A minibinder against a DUF1653 domain-containing protein

The surface that this binder covers on its target, a DUF1653 domain-containing protein, is built mostly from strands and loops. It offers an aromatic patch of tryptophan and tyrosine, a basic patch where arginines lie near a histidine, and a helical methionine with a glutamate close by. The binder, 64 residues long, meets it with two helices.

Target sequence: MIDAEPRPGRYRHFKGGLYEVVDHARHSETQEWLVVYRALYGEGGLWVRPRAMFLESVEHQGVRVPRFARIEDSPESTDSPGDSKKFG

Starting binder sequence: SLEEEIAMLEAKLASPYRFRSYLEKGLPKYPGDKEAVQHILASIDDVDDMISATEKEKAAVEAQ

All structures and outcomes described here are computed predictions, not experimental measurements. Each mutant is made from the working design, meaning the best binder so far, and is compared with it. Changes are always in the binder.

At the outset, the binder's first helix sets Pro16 and Phe19 against the target's Met53. Its second helix brings Ala36, His39 and Ile40 to the target's Trp47, and Asp46 to the target's Arg49 and Arg67.

The binder with P16K and E35S is predicted to outbind the starting design. In the first helix, Lys16 keeps proline's contact with target Met53 and adds a salt bridge to target Glu56. In the second, Ser35 retains the hydrogen bond to the backbone of target Glu43 while removing a negative charge near that acidic residue. Binder His39 also gains a hydrogen bond to target Tyr41. Either change could improve the match of charges, so neither can be credited alone. Both enter the working design.

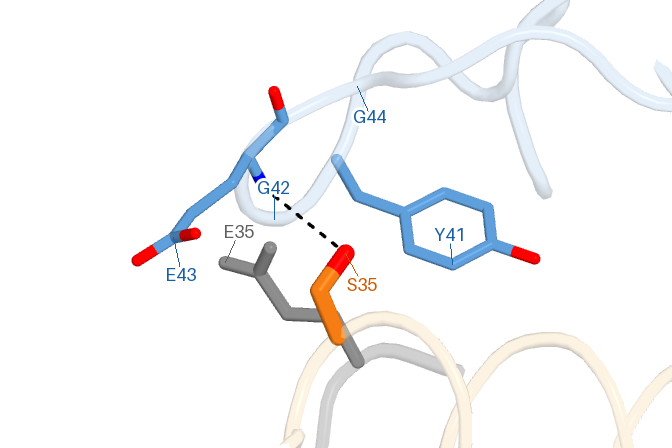
E35S beside target Tyr41, Gly42, Glu43 and Gly44, with the old side chain in gray, the new one in orange and target residues in blue. Only one of the repeated predictions is pictured each time, with dashes for its possible hydrogen bonds; the discussion ignores those that don't recur across predictions.

D46G is predicted to be highly detrimental to binding, relative to the working design. Asp46, in the binder's second helix, hydrogen-bonds to target His13 and forms salt bridges with target Arg49 and Arg67. Glycine offers this basic patch no side chain and may also loosen the helix. The mutant cannot be placed reliably on the target.

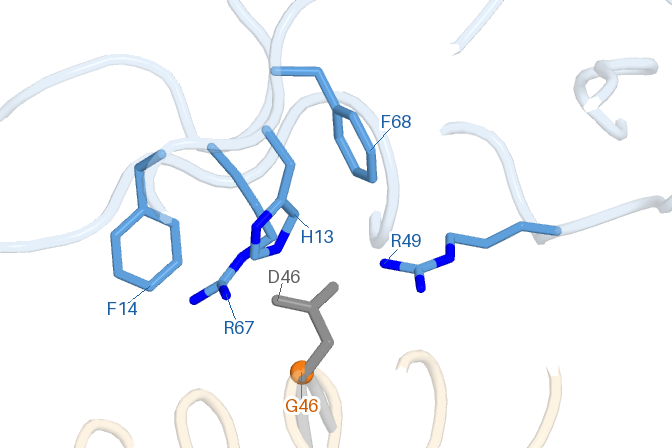
D46G, laid onto the earlier design's pose, with target His13, Arg49 and Arg67.

Set against the working design, D49V gives weaker predicted binding. Binder Asp49, in the second helix, only grazes target Arg67, and valine finds no lasting contact. Elsewhere, hydrogen bonds disappear between binder His39 and target Tyr41 and between binder Asp46 and target His13. The cost may lie in those indirect losses, or in removing a negative charge beside a basic surface.

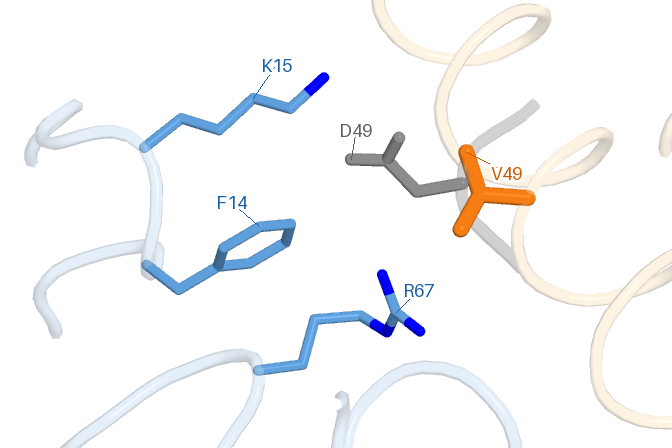
D49V with target Phe14, Lys15 and Arg67.

The binder with H39S is predicted to underperform the working design by a wide margin. From the second helix, His39 rests against the target's Tyr19, Tyr37 and Trp47 and hydrogen-bonds to its Tyr37 and Tyr41. Serine keeps only the tryptophan contact, apparently being too short to fill the aromatic patch or reach its hydroxyl groups. A new contact between binder Val47 and target Met53 does not make up the difference.

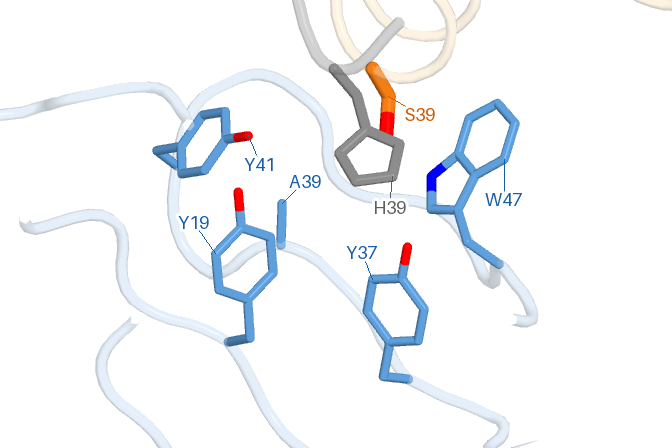
H39S among target Tyr19, Tyr37, Tyr41 and Trp47.

D46L is expected to do great harm to binding, compared with the working design. Leucine branches as aspartate does, but it can neither hydrogen-bond to target His13 nor pair with the target's arginines, and no dependable bound arrangement emerges. Since leucine suits a helix well, this result and the glycine result together point to the missing carboxylate more than to a loosened backbone.

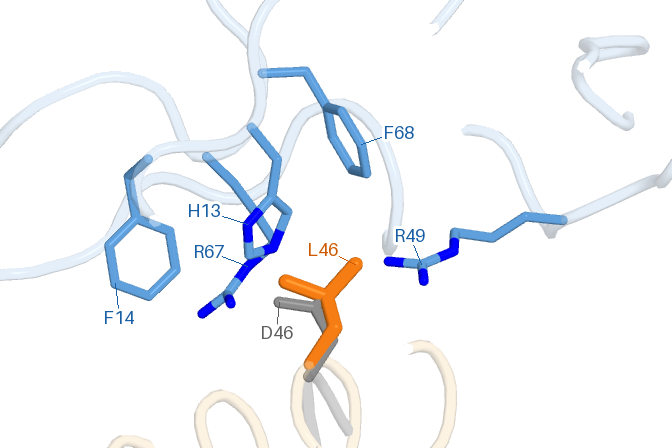
D46L, laid onto the earlier design's pose, with target His13, Arg49 and Arg67.

Against the working design, S43T comes out stronger in predicted binding. Serine and threonine at this second-helix position both make only glancing contact with target Tyr37 and Arg49. The added methyl group might fill a little space, but the contacts do not explain the gain. S43T joins P16K and E35S in the working design.

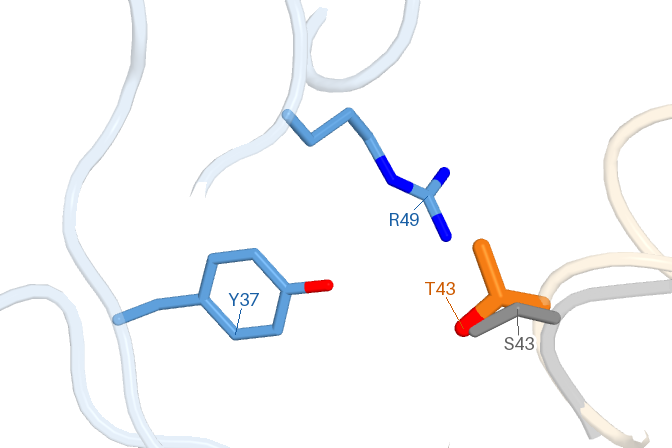
S43T with target Tyr37 and Arg49.

The binder with K16N and M50S is predicted to roughly match the working design. Asn16 loses the salt bridge to target Glu56 and only brushes target Met53. In the second helix, Met50 had lain against the target's Met53, Glu56 and Arg67, whereas Ser50 hydrogen-bonds to that glutamate. Binder Lys12 now pairs with it too, and binder Ser15 hydrogen-bonds to target Glu32. The new polar contacts may together offset the losses. Neither change is carried forward.

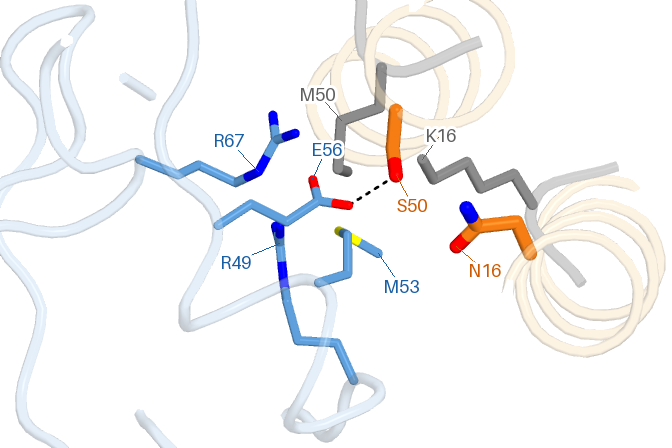
M50S and K16N with target Arg49, Met53, Glu56 and Arg67.

S15Q with M50V is predicted to be strongly detrimental relative to the working design. Position 15, in the binder's first helix, stays marginal to the interface, while the shorter Val50 scarcely reaches methionine's former partners. Binder Lys16 loses its salt bridge and binder Phe19 its contact with target Arg49, although binder Thr43 gains a hydrogen bond to that arginine. Valine may supply neither methionine's reach nor serine's hydrogen bond, but glutamine could share the blame.

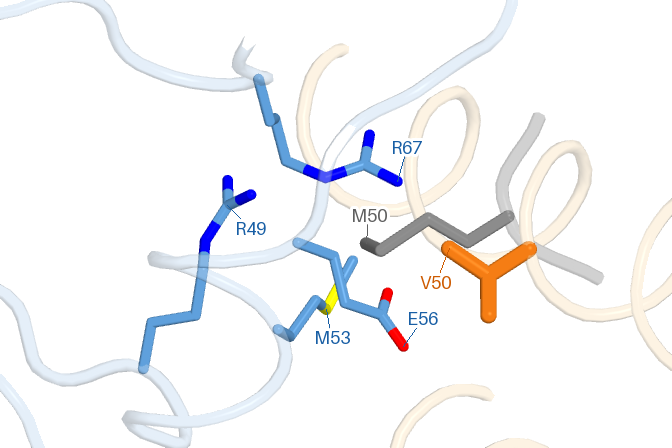
M50V with target Arg49, Met53, Glu56 and Arg67.

Compared with the working design, F19M is far weaker in modelled binding. The ring of Phe19, in the first helix, lies across target Arg49, Pro50 and Met53, and methionine keeps only the last of these. Binder Lys16 also slips off target Met53, while binder Thr43 gains a hydrogen bond to target Arg49. A broad, rigid ring seems to cover this surface as a flexible hydrophobic chain cannot.

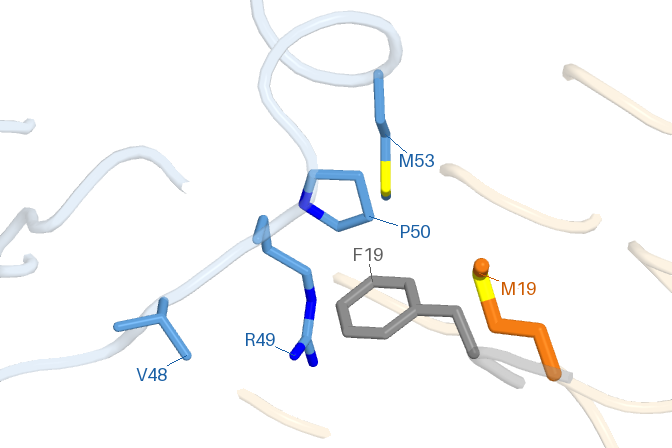
F19M with target Val48, Arg49, Pro50 and Met53.

The binder with I40R and D46E is predicted to fall far short of the working design. Glu46 reproduces aspartate's contacts, but Arg40, also in the second helix, hardly meets target Trp47, against which isoleucine had rested. Binder Met50 loses touch with target Glu56. New links from binder Ser15 and Arg18 to target Glu32 bring no rescue, nor does the parting of binder Asp33 from the like-charged target Glu43. Poorer tryptophan packing, the longer acid, or both could be responsible.

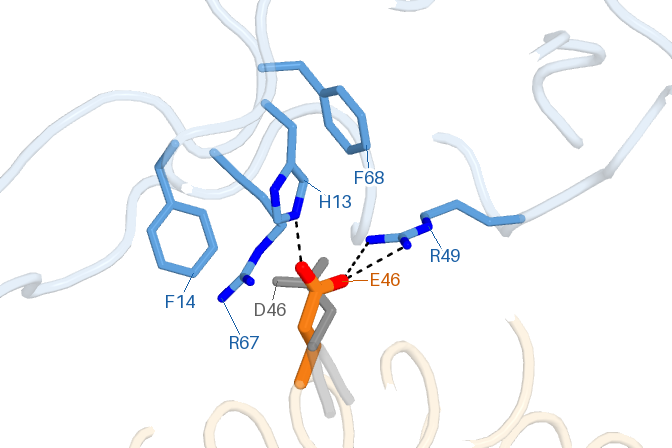
D46E with target His13, Arg49 and Arg67.

K16L with D49R is expected to impair binding severely relative to the working design. In that design, binder Lys16 pairs with target Glu56 and binder Asp49 with target Lys15. Leucine removes one charge, and arginine reverses the other next to a basic patch. Either could be costly, but the mutant's placement is too uncertain for new contacts to be read.

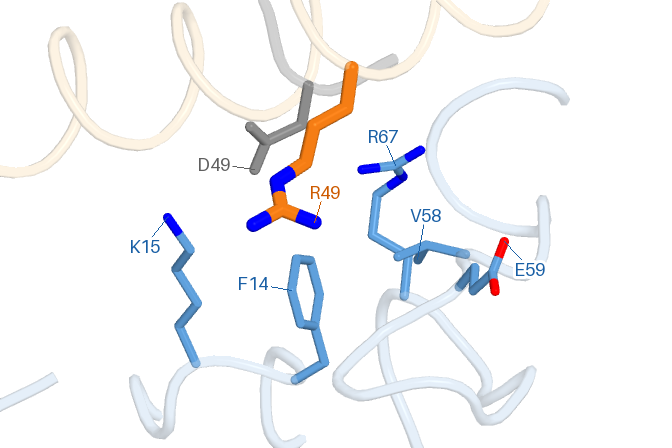
D49R with target Phe14, Lys15, Glu59 and Arg67.

Next to the working design, K16Y with H39I gives much weaker predicted binding. Tyr16 stays against target Met53 but exchanges the salt bridge to target Glu56 for a hydrogen bond. Ile39 contacts the target's Ala39, Tyr41 and Trp47 without histidine's hydrogen bonds, and binder Val47 comes against target Met53. Nonpolar contact seems a poor substitute for the polar links lost, though the effects of the changes cannot be separated.

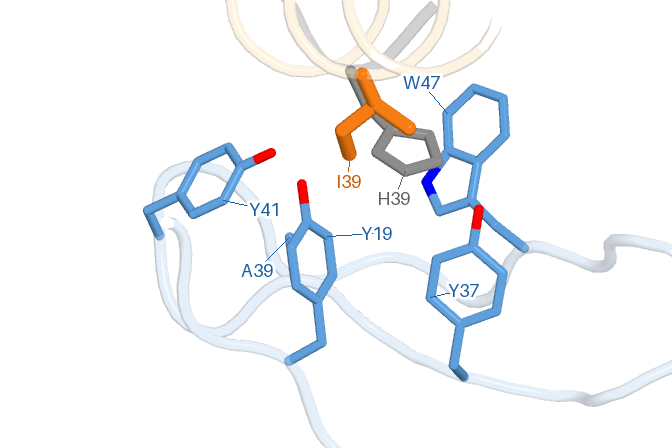
H39I among target Tyr37, Ala39, Tyr41 and Trp47.

The binder with F19A is predicted to trail the working design by a long way. Alanine gives up target Arg49 and Pro50 and only skims target Met53. The second helix is affected as well: His39 loses its hydrogen bond to target Tyr41, and Ile40 leaves target Trp47. As with methionine, the ring's coverage is lost, and the distant effects suggest that it also helps to seat the binder.

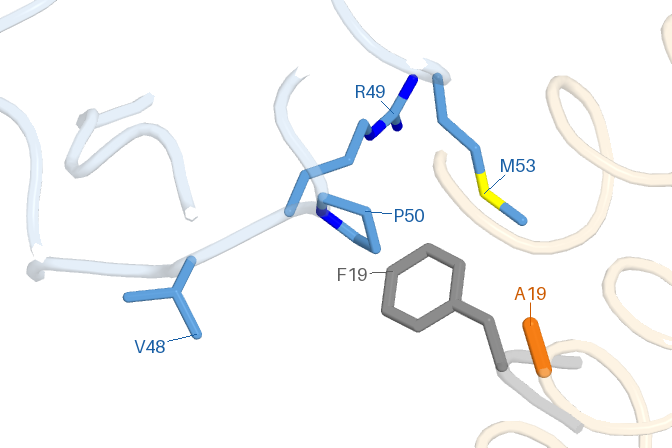
F19A with target Val48, Arg49, Pro50 and Met53.

A42F with D46F is predicted to be very damaging to binding, relative to the working design. Ala42, in the second helix, lies just within reach of target Tyr41, while binder Asp46 engages the basic patch. With phenylalanine at both positions, no trustworthy complex is obtained. Losing the carboxylate was already costly alone, so little can be concluded about a ring at position 42.

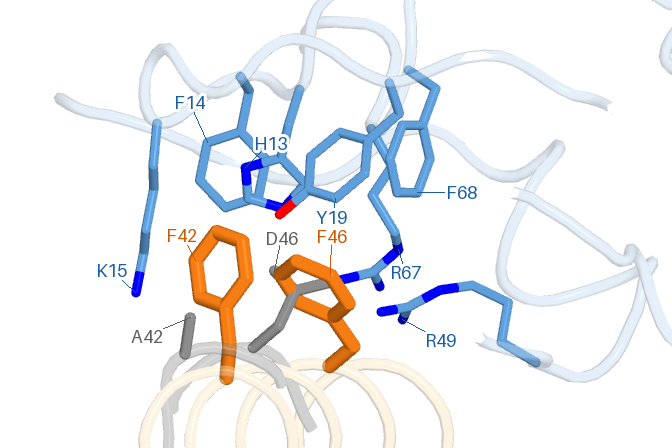
D46F and A42F with target His13, Lys15, Tyr19, Arg49 and Arg67.

Set beside the working design, S21G is about equivalent in predicted binding. Neither serine nor glycine at this first-helix position keeps a contact with the target, which probably explains the indifference. The working design retains serine.

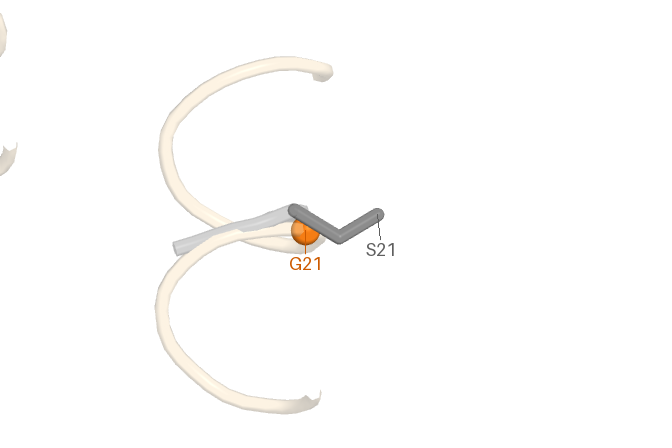
S21G, with no target residue near enough to be drawn.

The binder with K16L alone is predicted to underperform the working design greatly. Leucine cannot pair with target Glu56 and, though hydrophobic, makes only faint contact with target Met53. Lysine probably suits the site because its chain meets the methionine while its charged tip reaches the acid. Binder Lys12 takes up a salt bridge to target Glu56, as it did with K16N and M50S, so that bridge alone is unlikely to explain why the earlier pair was tolerated.

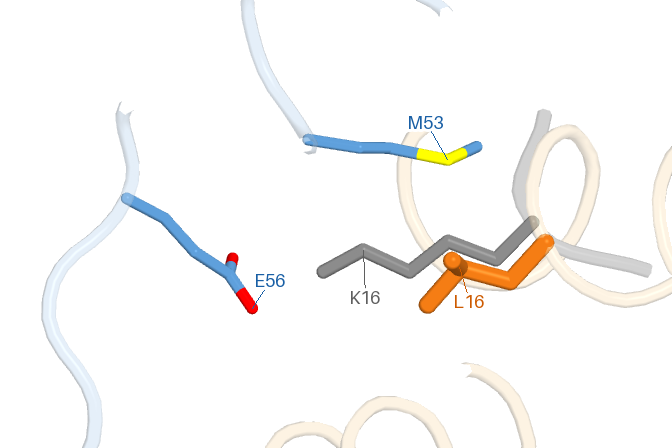
K16L with target Met53 and Glu56.

K16Y with M50D is expected to be highly unfavorable for binding, relative to the working design. Tyr16 hydrogen-bonds to target Glu56 but leaves target Met53. Asp50 trades methionine's packing for a salt bridge to target Arg67, which puts its negative charge close to target Glu56. Repulsion and lost packing plausibly outweigh the gains, which include hydrogen bonds from binder Thr43 and Asp46 to the target's arginines.

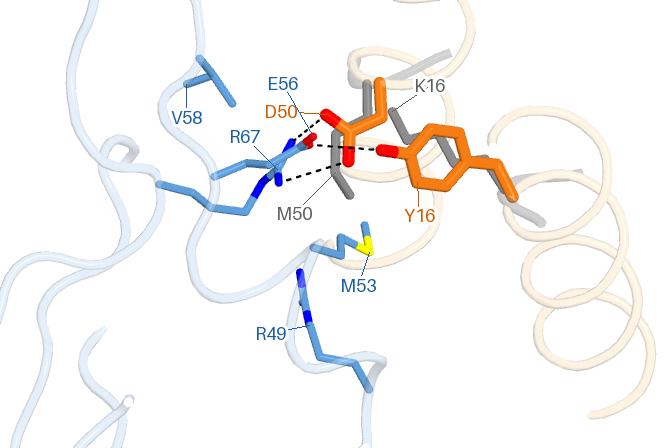
M50D and K16Y with target Arg49, Met53, Glu56 and Arg67.

Against the working design, K16R with Q38N is weaker in predicted binding. Arg16 preserves lysine's contacts with target Met53 and Glu56. In the second helix, the shorter Asn38 loses glutamine's contact with target Tyr41, and neighboring His39 loses its hydrogen bond to the same tyrosine. The contacts suggest a looser hold on that ring, although a cost from arginine cannot be excluded.

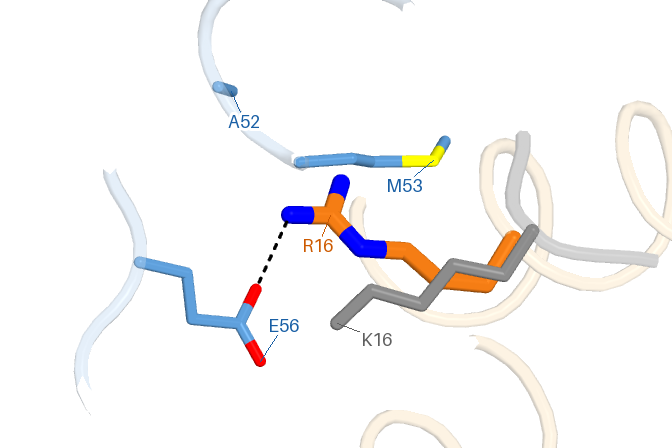
K16R with target Ala52, Met53 and Glu56.

The binder with H39A and M50Y is predicted to bind far less well than the working design. Alanine removes the ring that engaged target Tyr37, Tyr41 and Trp47, and tyrosine puts a rigid group where methionine fitted among target Met53, Glu56 and Arg67. The mutant has no reliable position on the target. Given H39S, losing histidine may be explanation enough, and the effect of M50Y remains unknown.

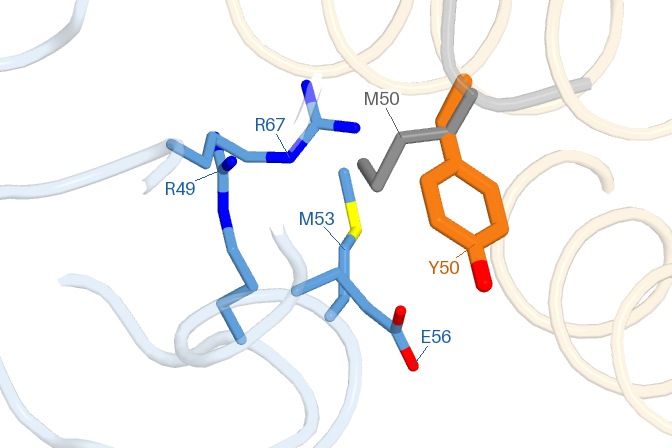
M50Y with target Arg49, Met53, Glu56 and Arg67.

The best design overall carries P16K, E35S and S43T. It is predicted to bind far better than the starting binder, and its interface is modelled with confidence.

Final binder sequence: SLEEEIAMLEAKLASKYRFRSYLEKGLPKYPGDKSAVQHILATIDDVDDMISATEKEKAAVEAQ

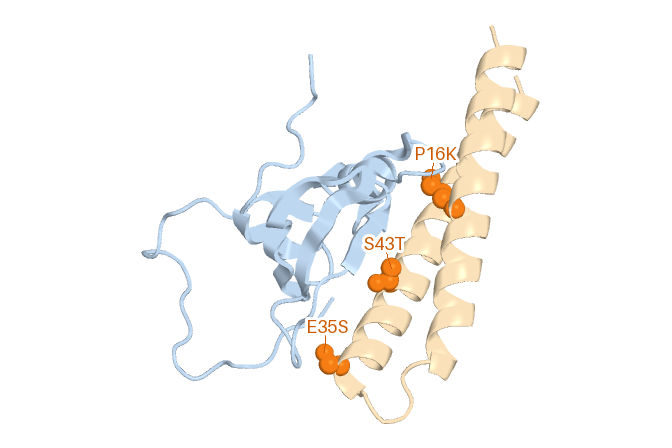
The whole final complex, with the target in pale blue, the binder in pale orange and the side chains changed by P16K, E35S and S43T as orange spheres.

The predictions favor a binder anchored at positions 46, 39 and 19. Aspartate at 46 supplies a carboxylate to the target's His13, Arg49 and Arg67. Histidine at 39 both lies against target Trp47 and hydrogen-bonds to target Tyr37 and Tyr41. Phenylalanine at 19 spreads over target Arg49, Pro50 and Met53. Every replacement made alone at these positions carries a large predicted cost.

Around these anchors, the favored binder has Lys16 to span target Met53 and Glu56, Asp49 near target Lys15, and Thr43, whose advantage the contacts leave unexplained. It also has Ser35 beside target Glu43, Gln38 on target Tyr41, Ile40 on target Trp47 and Met50 beside target Met53, although these positions were changed only in pairs, and serine at 50 is tolerated alongside Asn16. The predictions argue against removing the acids that face the basic patch, exchanging the anchoring rings for small or aliphatic side chains, and putting leucine in place of Lys16. More tentatively, they discourage a negative charge next to target Glu56.